Scientist: A cysteine flanked by prolines marks this site on a thioredoxin-like fold domain-containing protein from Bacteroidia.

The target sequence is: MKQIIIIGTEPPCPRCGLLTKVVCEKAEEQSKAVEVEHIAYTSERAKKIAKNLGLTIGTAKDVALKLGKQIDKFRLDSILDHGCPCSSPDYNKYTEFKWSPQLDDFLRPYEDKAKEVGILMTPVLIINNVLKHAGSVPKLEKIEKWIKE

The starting minibinder, 72 residues long, is: MSRSGRLTARELLRRWERGERVLSNPENWREYKRLWLAAHFGPDDPERSAYYAARARAFLRRLLRRARRRAR

Predicted starting complex, target first:
Amino acid sequence: MKQIIIIGTEPPCPRCGLLTKVVCEKAEEQSKAVEVEHIAYTSERAKKIAKNLGLTIGTAKDVALKLGKQIDKFRLDSILDHGCPCSSPDYNKYTEFKWSPQLDDFLRPYEDKAKEVGILMTPVLIINNVLKHAGSVPKLEKIEKWIKE
Amino acid sequence: MSRSGRLTARELLRRWERGERVLSNPENWREYKRLWLAAHFGPDDPERSAYYAARARAFLRRLLRRARRRAR
């Protein structure tokens, strides 16, 4: 049995929502027995997980603060308003979600710097106690591989 | 440990689908997004962040209750 933890916001954002749905669907398609949890990045459990990795759990806002930067919230708001996975080769069928490649592209500079500033950036994907990904919705091929392993 | 609260992938999918259905409405999404942004991308103030997170959660719960009443 695989144990999967997704760390995200409470209540959920489009990134953790899409990641959760895709993980659940791919586990079902591969006939894998899985146990999936979504936990808030503010929970003691999430903080402990990040601490055990030598990191602090946080969002892109927390990374930006460490870098002395502010996220352009008007642009983030606009990206979220018009969110559609429509242009994603991997995720274009999930049209009810407000995630988009543009959302992850906009937050990529923070994802790329997160470890450097000591932050485990949401959304976080952990499988069998091993960190697989943090900071974006990963490519579908990677999710499929990690579930199969 | 095995518990009654442990969810299969199928059960978790059903839970997420209910949330996505109510938020597919643009007016619902706009209000949820506003509260969510205030909670997680507002000023660095933990009490204010918790307040808006609670507001967003309550809003979503209200939408889900309304959806259940219409389905009955």
């Amino acid at each position: 049995m695989k144990q999967i933890i997704i760390i995200g916001t409470e209540p959920p954002c489009p990134r953790c929502g899409l990641l959760t749905k895709v993980v659940c669907e791919k586990a079902e398609e591969q006939s894998k027995a899985v146990e999936v949890e979504h936990i808030a990045y503010t929970s003691e459990r999430a903080k402990k997980i990040a601490k055990n990795l030598g990191l602090t759990i946080g969002t892109a806002k927390d990374v930006a603060l460490k870098l002395g930067k502010q996220i352009d919230k008007f642009r983030l708001d606009s990206i979220l308003d018009h969110g559609c996975p429509c242009s994603s080769p991997d995720y274009n069928k999930y049209t009810e979600f407000k995630w988009s490649p543009q959302l992850d592209d906009f937050l990529r500079p923070y994802e790329d710097k997160a470890k450097e500033v000591g932050i485990l950036m949401t959304p976080v994907l952990i499988i069998n106690n091993v960190l697989k990904h943090a900071g974006s919705v990963p490519k579908l091929e990677k999710i499929e591989k990690w579930i199969k392993e | 440990m095995s518990r009654s609260g442990r969810l299969t992938a199928r059960e978790l999918l059903r839970r997420w689908e209910r949330g996505e259905r109510v938020l597919s409405n643009p007016e619902n999404w706009r209000e949820y997004k506003r509260l969510w942004l205030a909670a997680h991308f507002g000023p660095d103030d933990p009490e204010r962040s918790a307040y808006y997170a609670a507001r967003a959660r309550a809003f979503l719960r209200r939408l889900l209750r309304r959806a259940r009443r219409r389905a009955r």

Colleague: Every structure and every effect on binding here is computed rather than measured. Mutations are always in the binder, and each design builds on the best one so far, the parent.

Scientist: What do A9->M and W16->Q do in helix 1?

Colleague: The modelled interface holds level. M9 reaches beyond target C24 to A27, E28 and V36, while Q16 keeps target T20 but loses P12, G17 and H38. Gain and loss may cancel. The start remains the parent.

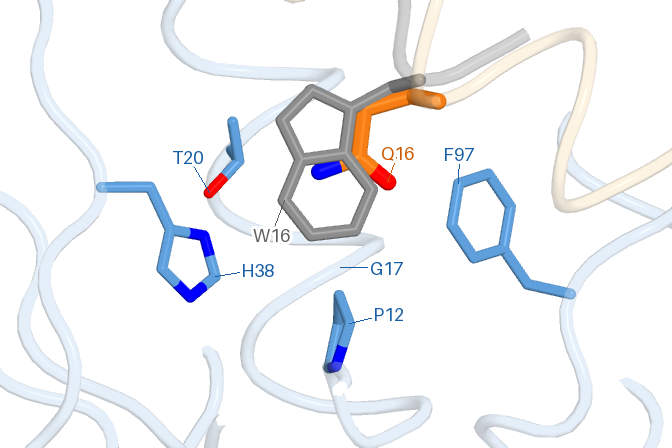
W16->Q beside target P12, G17, T20 and H38, with the old side chain gray, the new orange and the target's residues blue. Each close-up shows one of several predicted models, with close polar atoms joined by dashes; the text follows the consensus of the predictions, so the two can differ.

Scientist: And Y32->L with H40->R in helix 2?

Colleague: The modelled interface deteriorates sharply, leaving no reliable pose. In the parent, Y32 rests on target P11 and hydrogen-bonds to P12's backbone, while H40 meets target T9 and Y41. Either ring may matter.

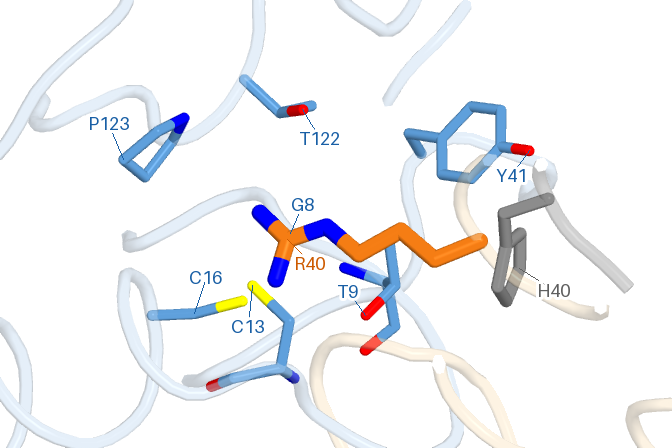
H40->R laid onto the parent's pose, near target T9 and Y41.

Scientist: What about A9->L with Y32->D?

Colleague: Again the modelled interface deteriorates greatly, and the binder's placement is uncertain. Aspartate may be a poor substitute for a ring against target P11, but leucine also adds bulk beside target C24.

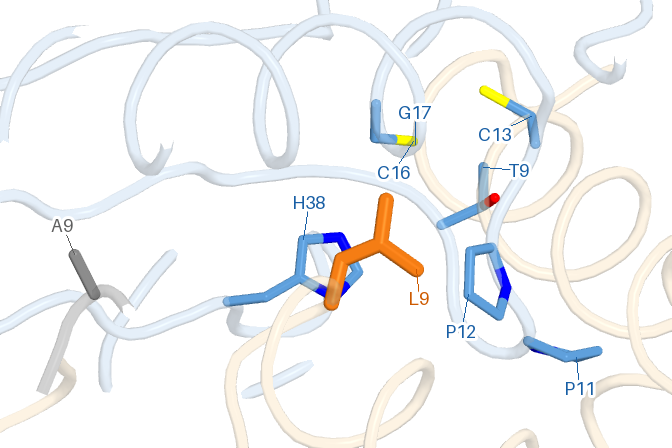
A9->L overlaid on the parent's pose, with target P11, P12 and C13 drawn.

Scientist: W29->E with L37->Y?

Colleague: The modelled interface deteriorates severely, with no dependable arrangement. Both original side chains lie against target L80, a greasy surface that may suit neither a charge nor a bulkier ring.

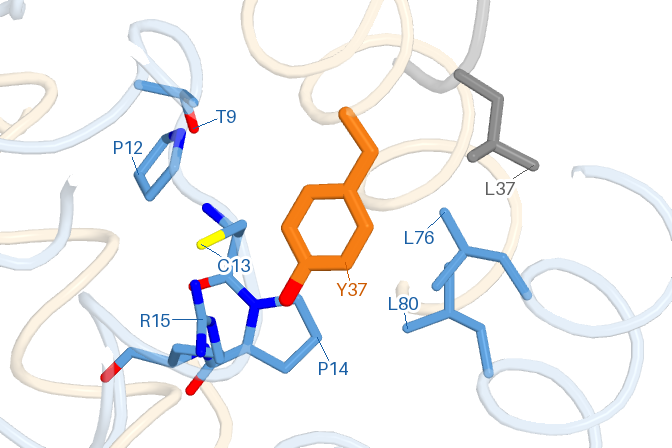
L37->Y placed in the parent's pose, near target L76 and L80.

Scientist: How do L23->Y and K33->H fare?

Colleague: The modelled interface deteriorates heavily, and docking becomes uncertain. L23 only grazes the target, whereas K33 forms salt bridges with target D77 and D81. Shorter, mostly neutral histidine probably cannot replace those, though its effect isn't isolated.

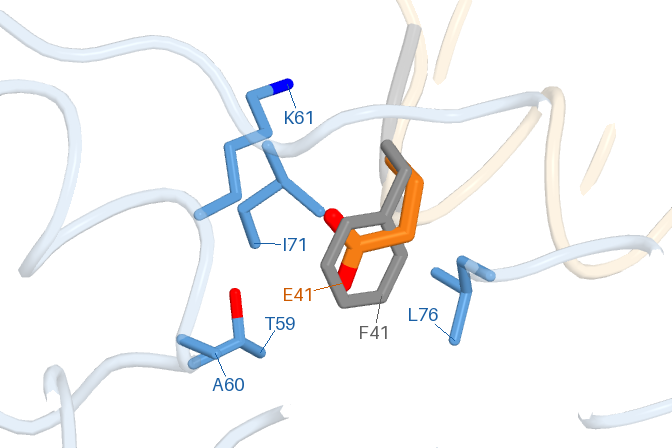
F41->E beside target K61, I71 and L76.

Scientist: That pairing of R10->E with F41->E, what does it do?

Colleague: The modelled interface deteriorates. R10's salt bridge to target E28 becomes a meeting of like charges. In the binder's loop, E41 keeps target L76 but loses the ring's packing against K61 and I71.

Scientist: And L7->M with Y32->F?

Colleague: The modelled interface deteriorates markedly, without a trustworthy pose. Phenylalanine lacks the hydroxyl for bonding to target P12, and loop residue L7 originally just brushes the target's V34 to V36 strand. Neither mutation can be singled out.

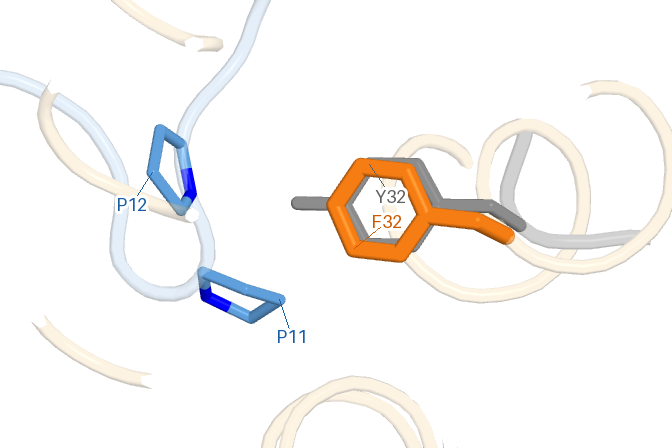
Y32->F laid onto the parent's pose, beside target P11 and P12.

Scientist: Is any of these carried forward, L23->Y and K33->H included?

Colleague: No, the start is still the parent, with its lysine facing the target's aspartates.

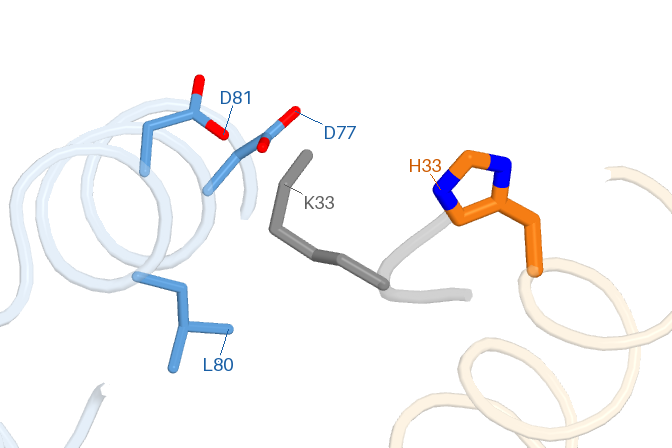
K33->H overlaid on the parent's pose, near target D77, L80 and D81.

Scientist: What follows from R6->Q and A53->G?

Colleague: The modelled interface is essentially unchanged. Loop residue Q6 replaces a salt bridge to target E35 with a hydrogen bond, perhaps a fair exchange. Position 53, in helix 3, hardly reaches the target either way.

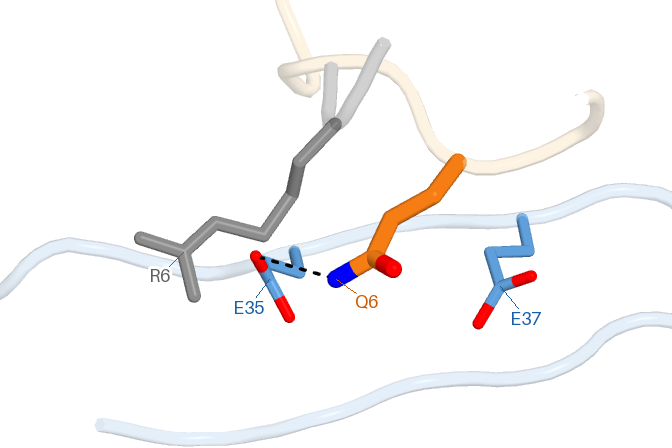
R6->Q near target E35 and E37, with the old binder laid onto the new pose.

Scientist: L7->Y with L12->Q?

Colleague: The modelled interface improves, making this the parent. Y7 pairs backbone to backbone with target V36. Q12 keeps leucine's packing against target T20, C24 and V36 and adds a hydrogen bond to V36's backbone. Together they plausibly secure the strand's edge.

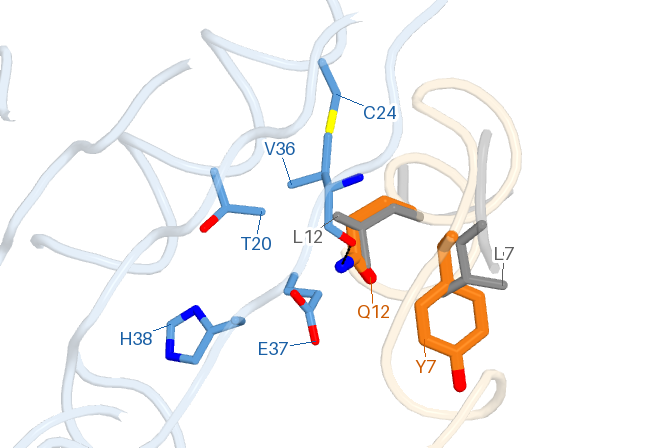
L12->Q and L7->Y beside target T20, C24 and V36.

Scientist: Y7->V with S24->D?

Colleague: The modelled interface deteriorates. V7 retains the backbone bond to target V36, while D24, in helix 1, comes against target E96. Neighbouring acids could be the cost, as could losing the ring.

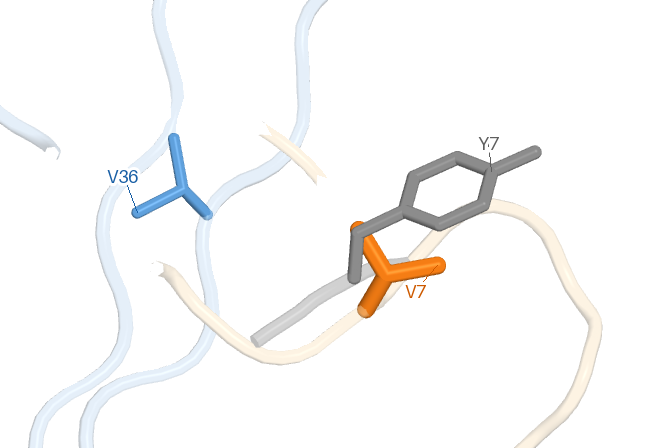
Y7->V beside target V36.

Scientist: What happens with G5->H and A9->I?

Colleague: Here the modelled interface deteriorates. H5 stays peripheral, and I9 adds target A27 and V34, but binder R6 loses its salt bridge to target E37, and binder W16 its hydrogen bond to target G17. Extra bulk may displace helix 1.

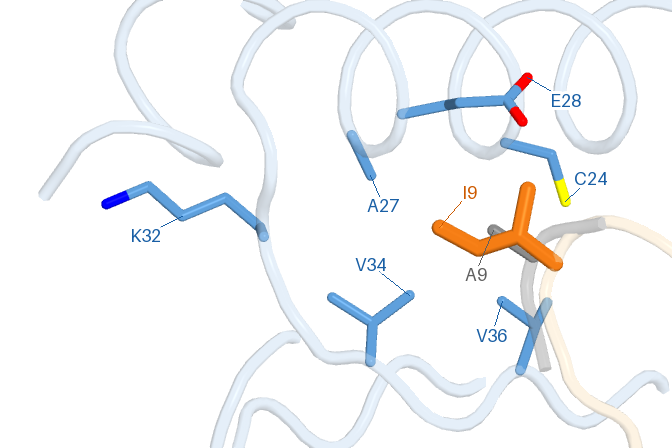
A9->I among target C24, A27, E28 and V34.

Scientist: Y7->W with L13->V?

Colleague: The modelled interface deteriorates. W7 preserves the backbone pairing, but V13 reaches only target C24, losing K21 and E25. Valine's shorter reach and weaker helix preference may be responsible.

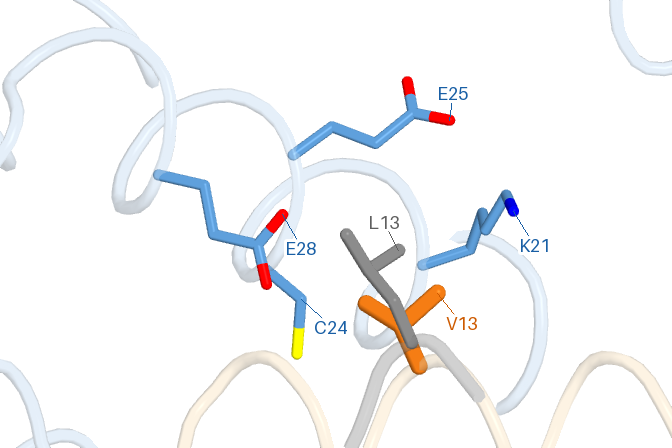
L13->V facing target K21, C24 and E25.

Scientist: And Q12->M with G19->M?

Colleague: With these the modelled interface improves, and both join Y7 in the new parent. M12 covers target T20, C24, V36 and now E37. M19 reaches target P12 and F97, where glycine makes no steady contact. Broader nonpolar packing seems to outweigh glutamine's lost hydrogen bond.

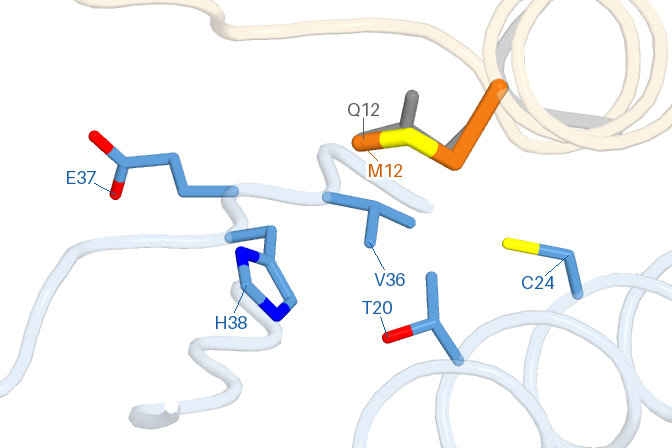
Q12->M beside target T20, C24, V36 and E37.

Scientist: R10->M with L13->P?

Colleague: The modelled interface deteriorates steeply. M10 cannot form the salt bridge to target E28, and P13 keeps only target C24. Proline probably also distorts helix 1, since it lacks a backbone hydrogen-bond donor.

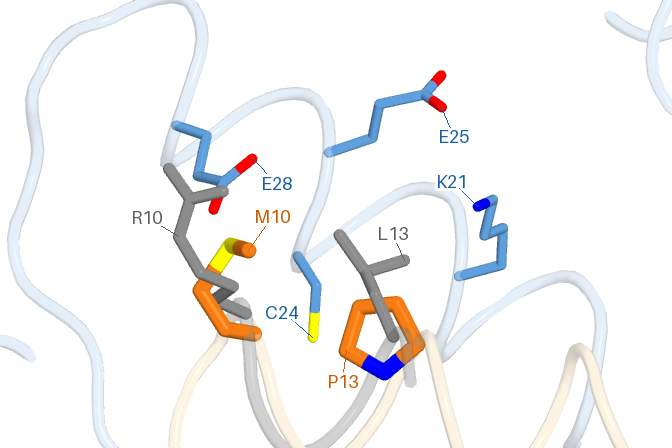
L13->P and R10->M opposite target K21, C24, E25 and E28.

Scientist: How about M12->N and K33->R?

Colleague: The modelled interface deteriorates. R33 preserves the salt bridges to target D77 and D81, while N12 loses target T20 and E37. That makes the short, polar asparagine the likelier cause.

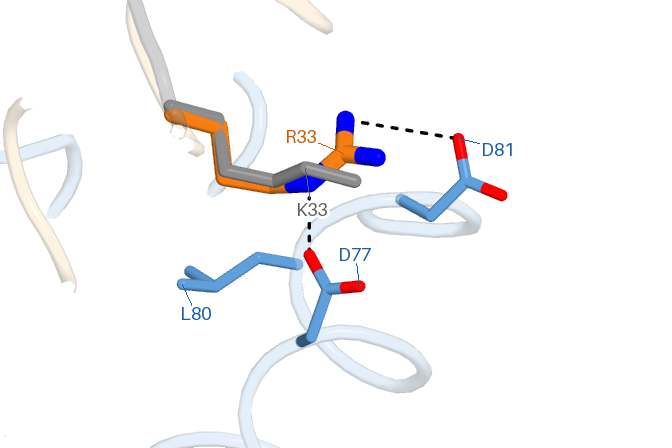
K33->R beside target D77, L80 and D81.

Scientist: Y7->L with A9->K?

Colleague: The modelled interface deteriorates greatly. K9 gains a salt bridge to target E28 but leaves C24, and L7 loses the backbone bond to target V36. A new charge pair apparently cannot replace that close fit.

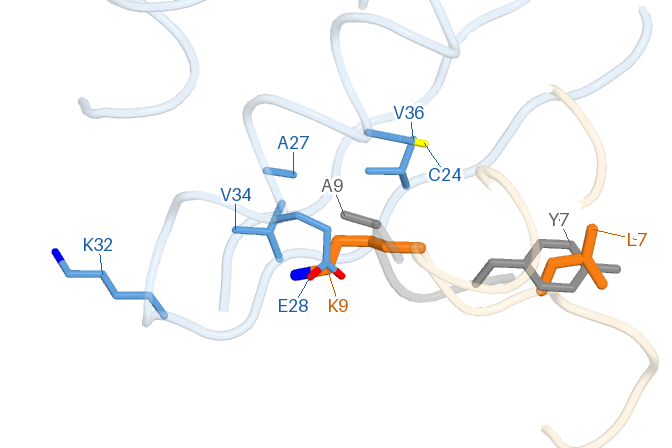
A9->K and Y7->L near target C24, E28 and V36.

Scientist: And Y7->L with Y32->F?

Colleague: The modelled interface stays about level, so the parent stands. This time L7 keeps the bond to target V36, which casts suspicion on K9 in the previous design. F32 still rests on target P11 without bonding to P12, so the hydroxyl looks dispensable in this background. The contacts don't explain why it fares so differently alongside L7->M.

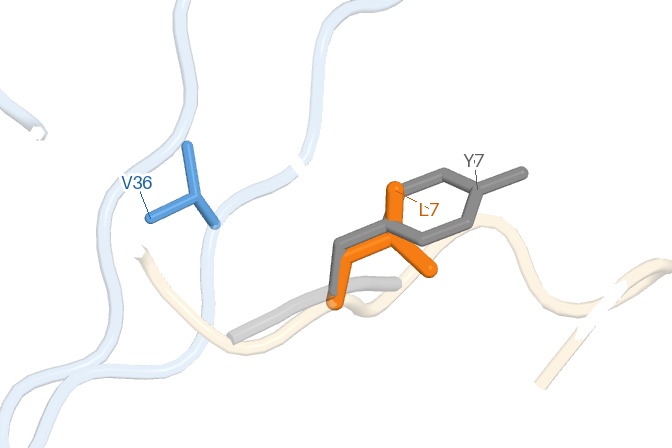
Y7->L beside target V36.

Scientist: Y7->W with D44->G?

Colleague: Little changes in the modelled interface, and neither is kept. W7 maintains the bond to target V36, which uses only backbone atoms. Loop position 44 merely skims target K61, although binder P43 loses its hydrogen bond there.

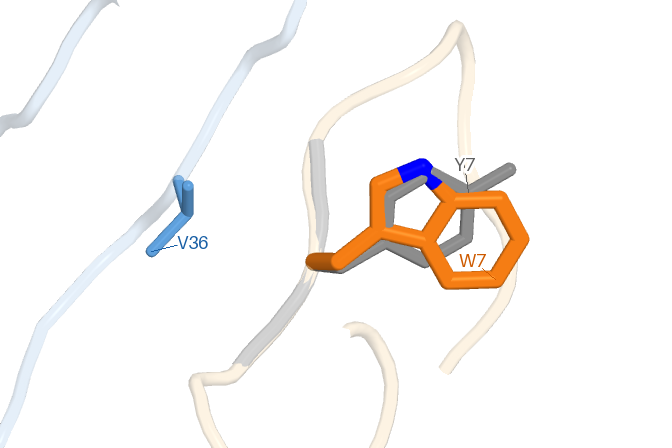
Y7->W beside target V36.

Scientist: What do M12->L and M19->G do?

Colleague: The modelled interface deteriorates sharply. L12 gives up target E37, and G19 leaves target P12 and F97. Restoring both starting residues supports the value of the methionine pair without separating their contributions.

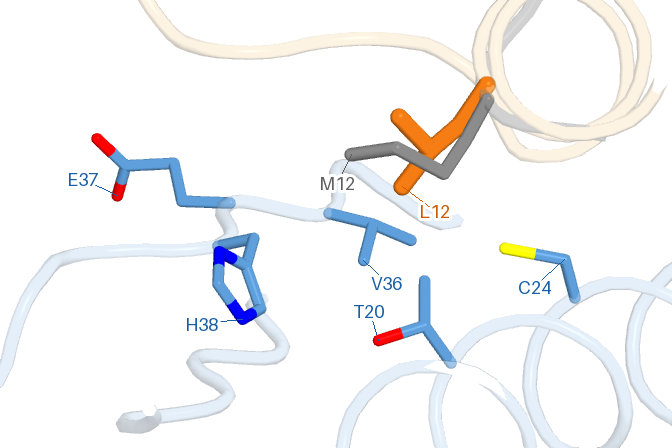
M12->L near target T20, C24, V36 and E37.

Scientist: Which design is best overall?

Colleague: The one carrying L7->Y, L12->M and G19->M. Its modelled interface improves greatly over the start and is confidently predicted.

Its sequence is: MSRSGRYTAREMLRRWERMERVLSNPENWREYKRLWLAAHFGPDDPERSAYYAARARAFLRRLLRRARRRAR

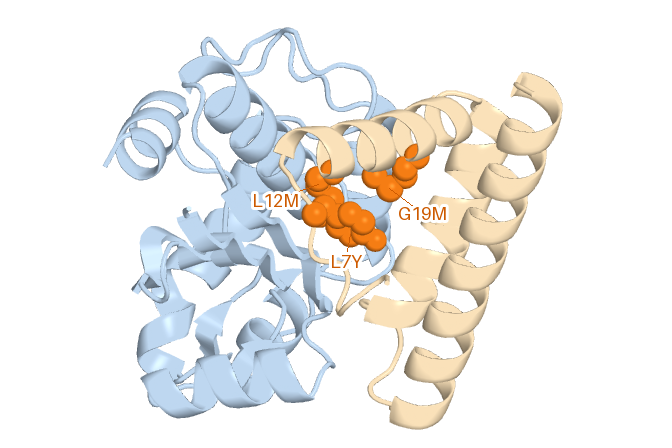
The final complex, with the target pale blue, the binder pale orange and side chains that differ from the start as orange spheres.

Scientist: So what does this target want from a binder?

Colleague: The predictions favor long, flexible, nonpolar side chains at binder position 12, against target T20, C24 and V36, and at position 19, against target P12 and F97. Around them, helix 1 does best with a small A9, leucine at 13 and a positive R10 facing target E28, though methionine at 9 is tolerated alongside W16->Q. Position 7 should pair its backbone with target V36, which several side chains allow.

Further along the binder, they favor a ring at 32 against target P11, a positive charge at 33 for target D77 and D81, and hydrophobic L37 and F41 around target L76. Binder W29 and H40 are worth retaining, and W36, which lies against target C13, is untested.

Because the mutations come in pairs, these preferences are inferences. They argue against proline in helix 1, short side chains at 12 and 13, lysine at 9, acids facing the target's acids, and charges on its nonpolar patches.